Engineer: A tyrosine on a loop of the target, a DUF2004 domain-containing protein from Acinetobacter, meets several side chains of this 67-residue helical minibinder.

The target sequence is: MKILETEVGILEFNYGWTKPISIDIDFQSFEINLVFEAFDGELVSDQQLNNYKLFKQEQSKYEGSILRLINEYILKESIQNKKFTPTSLVFKRDGSFGLLCDCDWDIDQGVVVILSPNEMVKNQDYFL

The starting binder is: SKEAEMLVNMLIIFGNKPGAALDKMDRATLEAILPVAKEKYESFKGKNPEVTSKLSSLIAAIEERLS

Predicted starting complex, target first:
């Protein structure tokens, strides 16, 4: 098991560099996994760290955007069973990042709320 | 390969939702990621039950599609 001390905390490598973090969406607090995408043996990139620092600096703004984007998606798709649960905030090596969510309207695919470079909600496989 | 390794890592991150992504992969890709997933399962076996559970489910899903 590998441990990495960074300016954003202590990370553990399993399938990416991870640590638990907390976010607040729609007046609920969620404990989720922060994930930096990496090959085994690879460090977190400067771009990934800078993107997460920006997320933390503007966290309430991003949390508001997540709720807005999900609500817009729910309305557009005429979804009735609206429950969703954030699970992982993922920072990819190409500079994109997004929030993976389980959702009651699509238990097989879930959704990703992509926050950068462009804001959108898609089924999670889009974010591979 | 490094591409197969990254795909397996991302599929573990997706957790209980590998099926839709696997359905979009061709047979060559499925054949490439299976041994990587199995090797990673053995490396975590007995050390991290959450990760090994996700890998066991992923391996079963890949094998089902290759059968």

Analyst: That is the target's Tyr15, in a site that combines loops, strands and a short helix. Every structure and binding verdict here comes from computation, with nothing measured. Each variant is compared with the template, the best design so far.

Engineer: Is the interaction likely to be reinforced by Asn9Tyr+Ile12Met+Phe44Tyr in the binder?

Analyst: No, likely badly undermined. In the template, Asn9 and Ile12 on the first helix rest against the target's Tyr15, and Asn9 hydrogen-bonds to the backbone of its Ala38. Phe44, on the third helix, touches the target's Asn14. The variant has no reliable pose, and this result alone cannot apportion the blame.

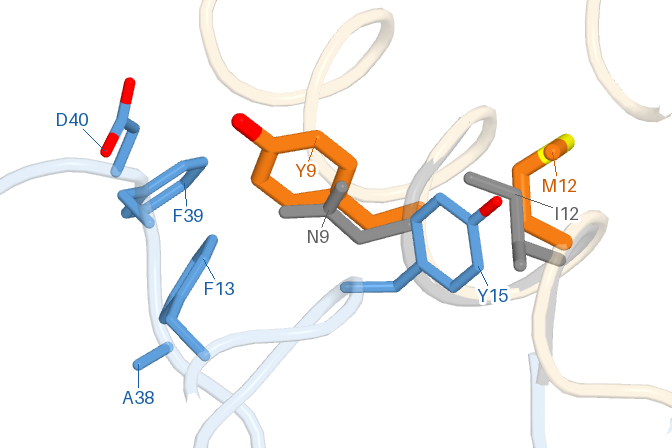
Asn9Tyr and Ile12Met near the target's Tyr15, Ala38 and Asp40, with old side chains gray, new ones orange and target residues blue. Throughout, dashed lines are the polar contacts of just the one model drawn; the text follows the consensus of the predictions, so the two can differ.

Engineer: With Asn9Phe, would the complex be more or less stable?

Analyst: Far less stable, by prediction, with no dependable placement of the binder. Phenylalanine is bulkier than asparagine and has no side-chain group to hydrogen-bond with the target's Ala38 backbone. Either difference could matter.

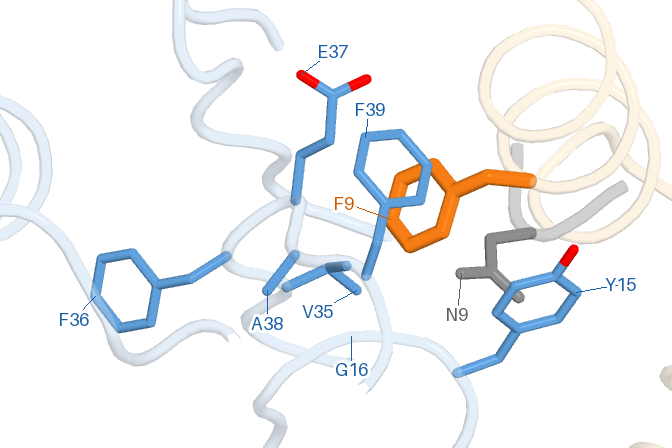
Asn9Phe beside the target's Tyr15, Glu37, Ala38 and Phe39.

Engineer: Does Ala20Arg give better affinity than the template has?

Analyst: No, predicted affinity is about equal. On the second helix, arginine keeps alanine's contact with the target's Gln109 and adds a salt bridge to its Asp106. Such a pair may repay little more than the cost of shedding water and fixing a flexible side chain. Ala20 stays.

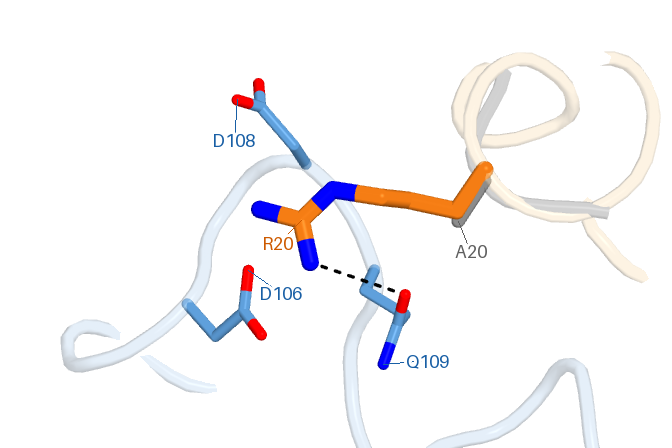
Ala20Arg with the target's Asp106, Asp108 and Gln109.

Engineer: Is Glu5Tyr likely to reinforce the interaction?

Analyst: No, it likely weakens it greatly. Glu5, on the first helix, sits near the like charge of the target's Asp40, but also hydrogen-bonds to that residue's backbone. Tyrosine removes the charge, yet no trustworthy pose emerges. Perhaps the bond and the fit outweigh the repulsion.

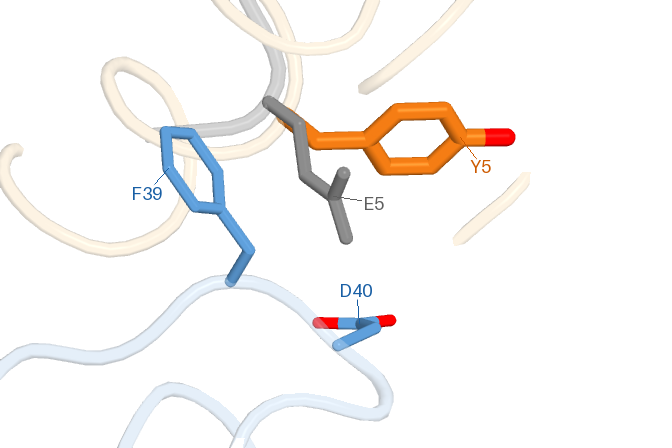
Glu5Tyr, overlaid on the template's pose, near the target's Phe39 and Asp40.

Engineer: Would Asn9Tyr alone make the complex more or less stable?

Analyst: Much less stable in the prediction, again without a settled pose. This swap is therefore enough for a loss like that of the opening triple. Tyrosine's hydroxyl offers no rescue, suggesting that a ring cannot replace the binder's compact amide between the target's Tyr15 and Ala38.

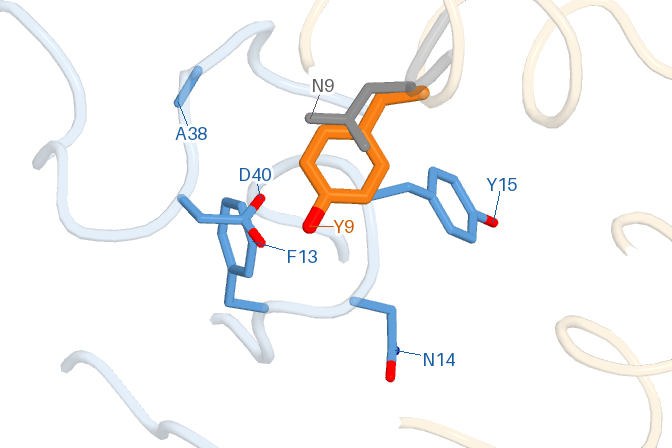
Asn9Tyr, overlaid on the template's pose, near the target's Tyr15, Ala38 and Asp40.

Engineer: Does Ile13Val improve affinity?

Analyst: Yes, predicted affinity is better, and this becomes the template. Valine is one carbon smaller but still meets the target's Tyr15 and Val35 from the first helix. The binder's Phe14 gains contact with the target's Phe127, while some contacts disappear, including the hydrogen bond from the binder's Asn48 to the target's Asn14. The smaller side chain may let the helix settle more comfortably.

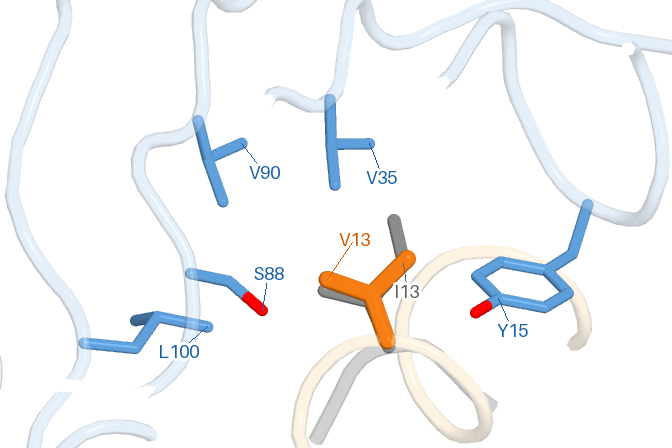
Ile13Val among the target's Tyr15, Val35, Val90 and Leu100.

Engineer: Is the interaction likely to be reinforced by Asn16Val?

Analyst: No, likely severely undermined. Asn16, in the loop after the first helix, hydrogen-bonds to the target's Gln124 and the backbone of its Gln109. Valine touches both but makes neither bond, and the binder's Asn9 loses its bond to the target's Ala38. A new backbone bond between the binder's Lys17 and the target's Asp108 apparently cannot compensate.

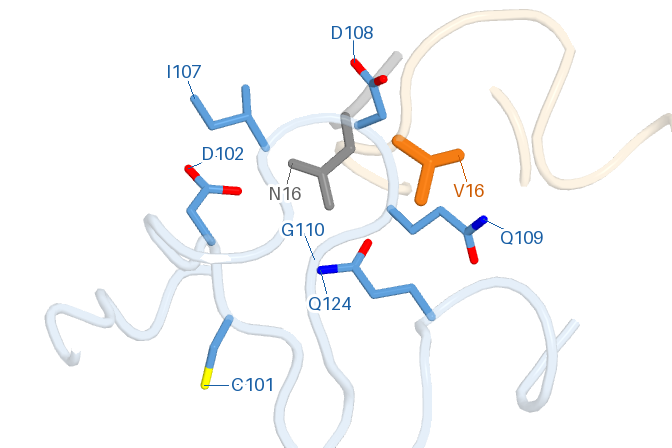
Asn16Val near the target's Asp108, Gln109 and Gln124.

Engineer: If Lys2Val went in, would the complex be more or less stable?

Analyst: It is predicted to be far less stable, and the binder's position becomes uncertain. Lys2 lies against the target's Phe39 at the start of the first helix. Valine is shorter and less suited to helices, though that lone contact hardly explains so large a loss.

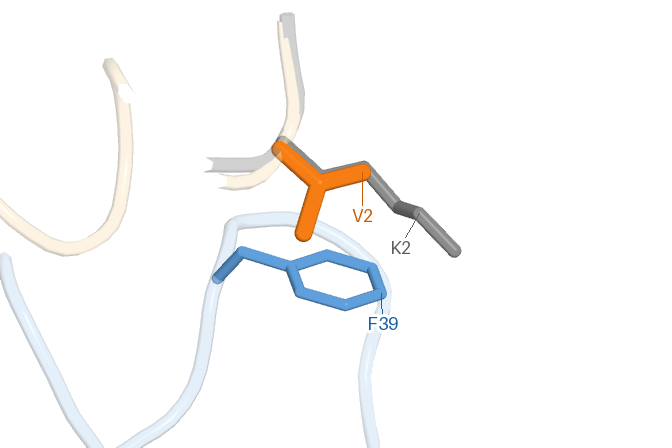
Lys2Val, overlaid on the template's pose, beside the target's Phe39.

Engineer: Does Asn16Leu give better affinity?

Analyst: No, much poorer predicted affinity, with no credible pose. Leucine is close to asparagine in shape but, like valine, cannot make its side-chain hydrogen bonds to the target's Gln109 and Gln124. Together, the two swaps suggest that this loop position needs polarity.

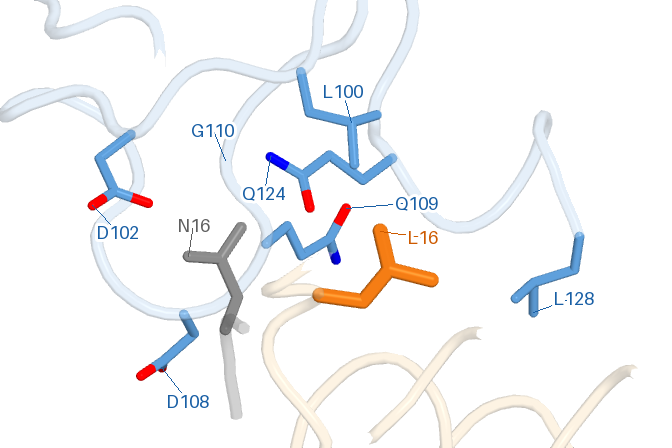
Asn16Leu near the target's Leu100, Gln109 and Gln124.

Engineer: Is Met6Val+Ser43Glu+Lys54Leu likely to reinforce the interaction?

Analyst: Yes, likely reinforced, so all three enter the template. On the first helix, Val6 keeps methionine's contacts with the target's Glu37 and Phe39, but here lacks those with Ala38 and Arg93. Glu43, on the third helix, brings a like charge near the target's Asp40, where serine had no lasting contact. Position 54, on the fourth helix, has none before or after.

Elsewhere, the binder's Glu5 and Lys40 gain hydrogen bonds to the backbones of the target's Asp40 and Asn14, respectively. The binder may be seated better, but no single swap can take the credit.

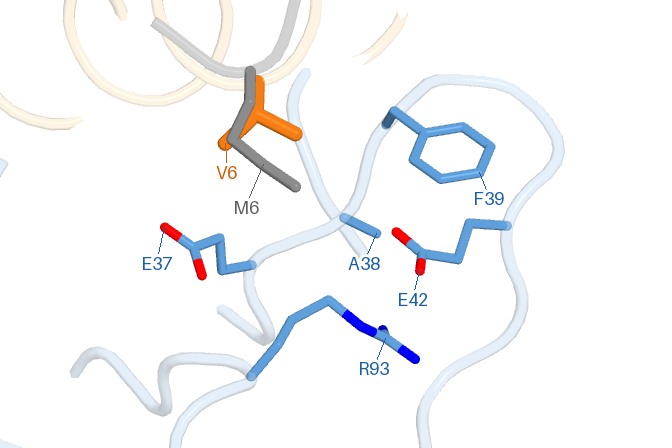
Met6Val beside the target's Glu37, Ala38, Phe39 and Arg93.

Engineer: Would Asn9Gln+Met10Val+Lys17Arg leave the complex more or less stable?

Analyst: Far less stable, as modelled, with no reliable arrangement. In the template, Asn9 bonds to the target's Ala38 and Asp40, Met10 reaches its Glu37 and Val90, and Lys17 forms a salt bridge from the loop to its Asp102. Each swap keeps the broad chemistry but changes the reach, and any could be responsible.

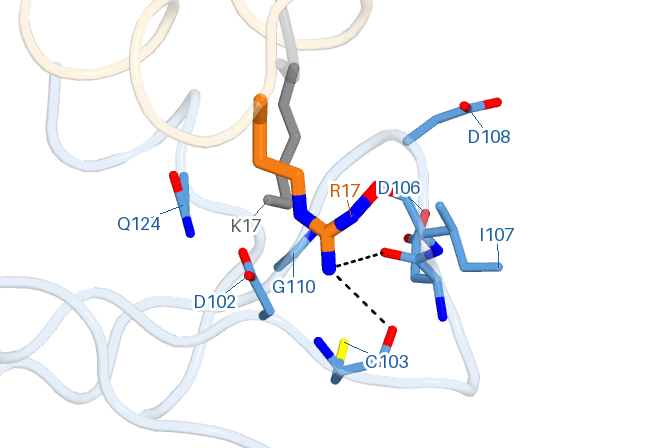
Lys17Arg near the target's Asp102, Asp106 and Asp108.

Engineer: Does Glu5Asp+Asn9His+Ala21Val give better affinity?

Analyst: No, expected affinity is far poorer, and the pose is unresolved. Aspartate shortens the side chain that bonds to the target's Asp40 backbone, and histidine puts another ring at binder position 9. Valine adds bulk on the second helix, where Ala21 only grazes the target's Asp125 and Leu128. Their effects cannot be separated.

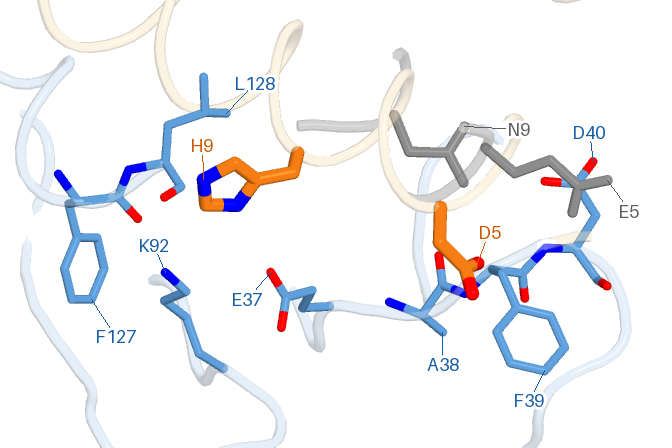
Asn9His and Glu5Asp, overlaid on the template's pose, near the target's Ala38, Phe39 and Asp40.

Engineer: Is the interaction likely to be reinforced by Ile12Leu?

Analyst: Yes, likely reinforced, and Leu12 joins the template. Both isomers lean on the target's Tyr15. The binder's Phe14 picks up contact with the target's Asp125, and its Val51 with the target's Asn14. Moving the branch away from the backbone may suit both the helix and the neighbouring ring.

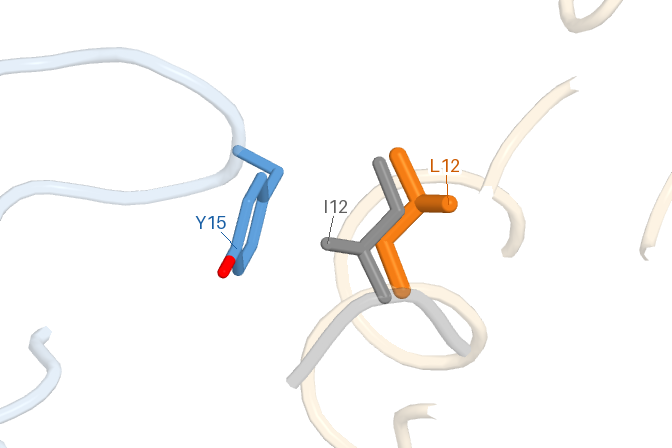
Ile12Leu against the target's Tyr15.

Engineer: With Met10Gln, would the complex be more or less stable?

Analyst: Much less stable in the prediction, which finds no convincing pose. Met10 extends from the first helix to the target's Glu37 and Val90. Glutamine has similar length but a polar tip, which is probably costly to bury against valine.

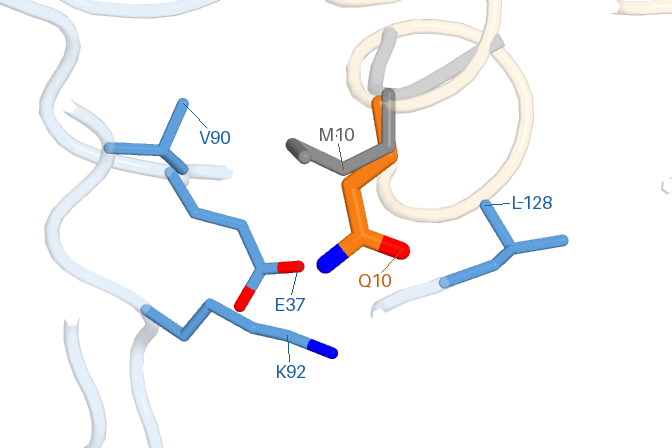
Met10Gln, overlaid on the template's pose, near the target's Glu37, Val90 and Leu128.

Engineer: Does Leu11Phe improve affinity?

Analyst: No, computed affinity is far poorer. Like leucine, the ring touches the target's Leu128, but the surrounding contacts shift. The binder's Leu7 loses Leu128, its Met10 loses the target's Val90, and its Phe14 trades the target's Asp125 for Phe127. Although the binder's Ala21 gains contacts, the extra bulk seems to push the first helix out of its fit.

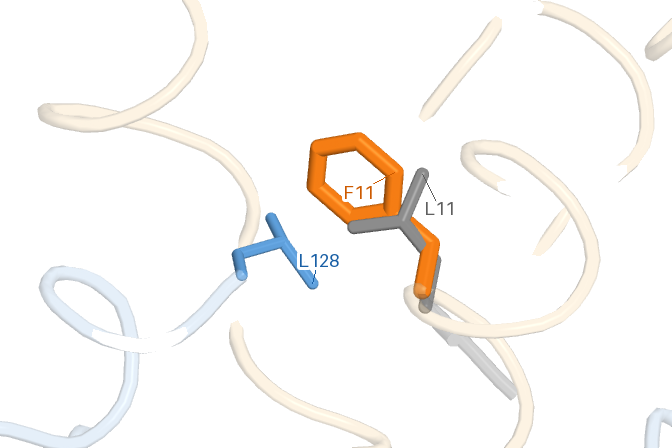
Leu11Phe against the target's Leu128.

Engineer: Is Lys2Glu+Val13Ile+Phe14Trp likely to reinforce the interaction?

Analyst: No, it is likely undermined, and the template stands. Glu2 still touches the target's Phe39, and Ile13 its Tyr15 and Val35. Trp14 keeps the target's Leu100, Gln124 and Leu128 but exchanges Asp125 for Phe127. The binder's Lys40 loses its bond to the target's Asn14. Restoring Ile13 undoes an earlier gain and may contribute, but no swap is isolated here.

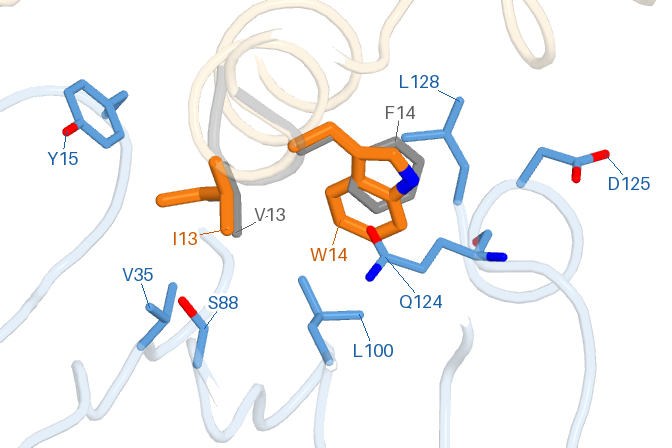
Phe14Trp and Val13Ile among the target's Tyr15, Val35, Leu100, Gln124 and Leu128.

Engineer: Which design comes out best overall?

Analyst: The one carrying Met6Val+Ile12Leu+Ile13Val+Ser43Glu+Lys54Leu. It is predicted to bind far better than the start, with a confidently modelled interface.

Its sequence is: SKEAEVLVNMLLVFGNKPGAALDKMDRATLEAILPVAKEKYEEFKGKNPEVTSLLSSLIAAIEERLS

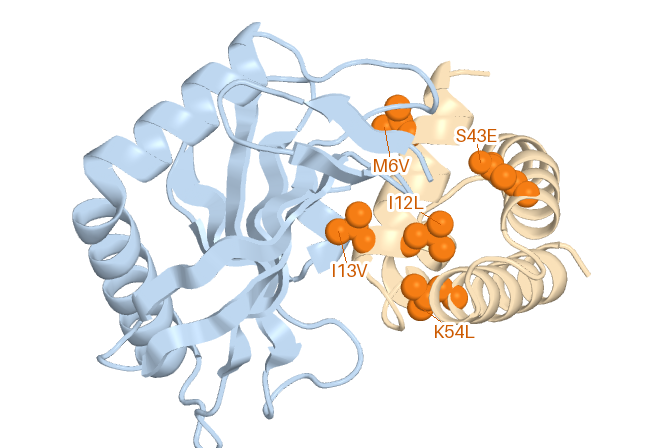
The final complex, with the target pale blue, the binder pale orange and side chains that differ from the start as orange spheres.

Engineer: What does this target want from a binder?

Analyst: The predictions favor a closely fitted first helix with moderately sized nonpolar side chains. Leu12 and Val13 meet the target's Tyr15, Met10 reaches its Val90, Leu11 touches its Leu128, and Phe14 rests on its Leu100 and Leu128. Val6, Glu43 and Leu54 are supported only as a set.

Around that core, they favor keeping the binder's polar links: Asn9 to the target's Ala38 and Asp40, Glu5 to its Asp40 backbone, and Asn16 to its Gln109 and Gln124. The best design also retains Lys2 against the target's Phe39, and salt bridges from Lys17, Lys24 and Lys40 to the target's Asp102, Asp125 and Asp40, though these bridges are never tested alone.

They argue against aromatic rings at binder positions 5, 9 and 11, valine at 2, a polar tip at 10 and a nonpolar side chain at 16. In these predictions, small adjustments of shape near the target's Tyr15 do more than added bulk or an extra salt bridge.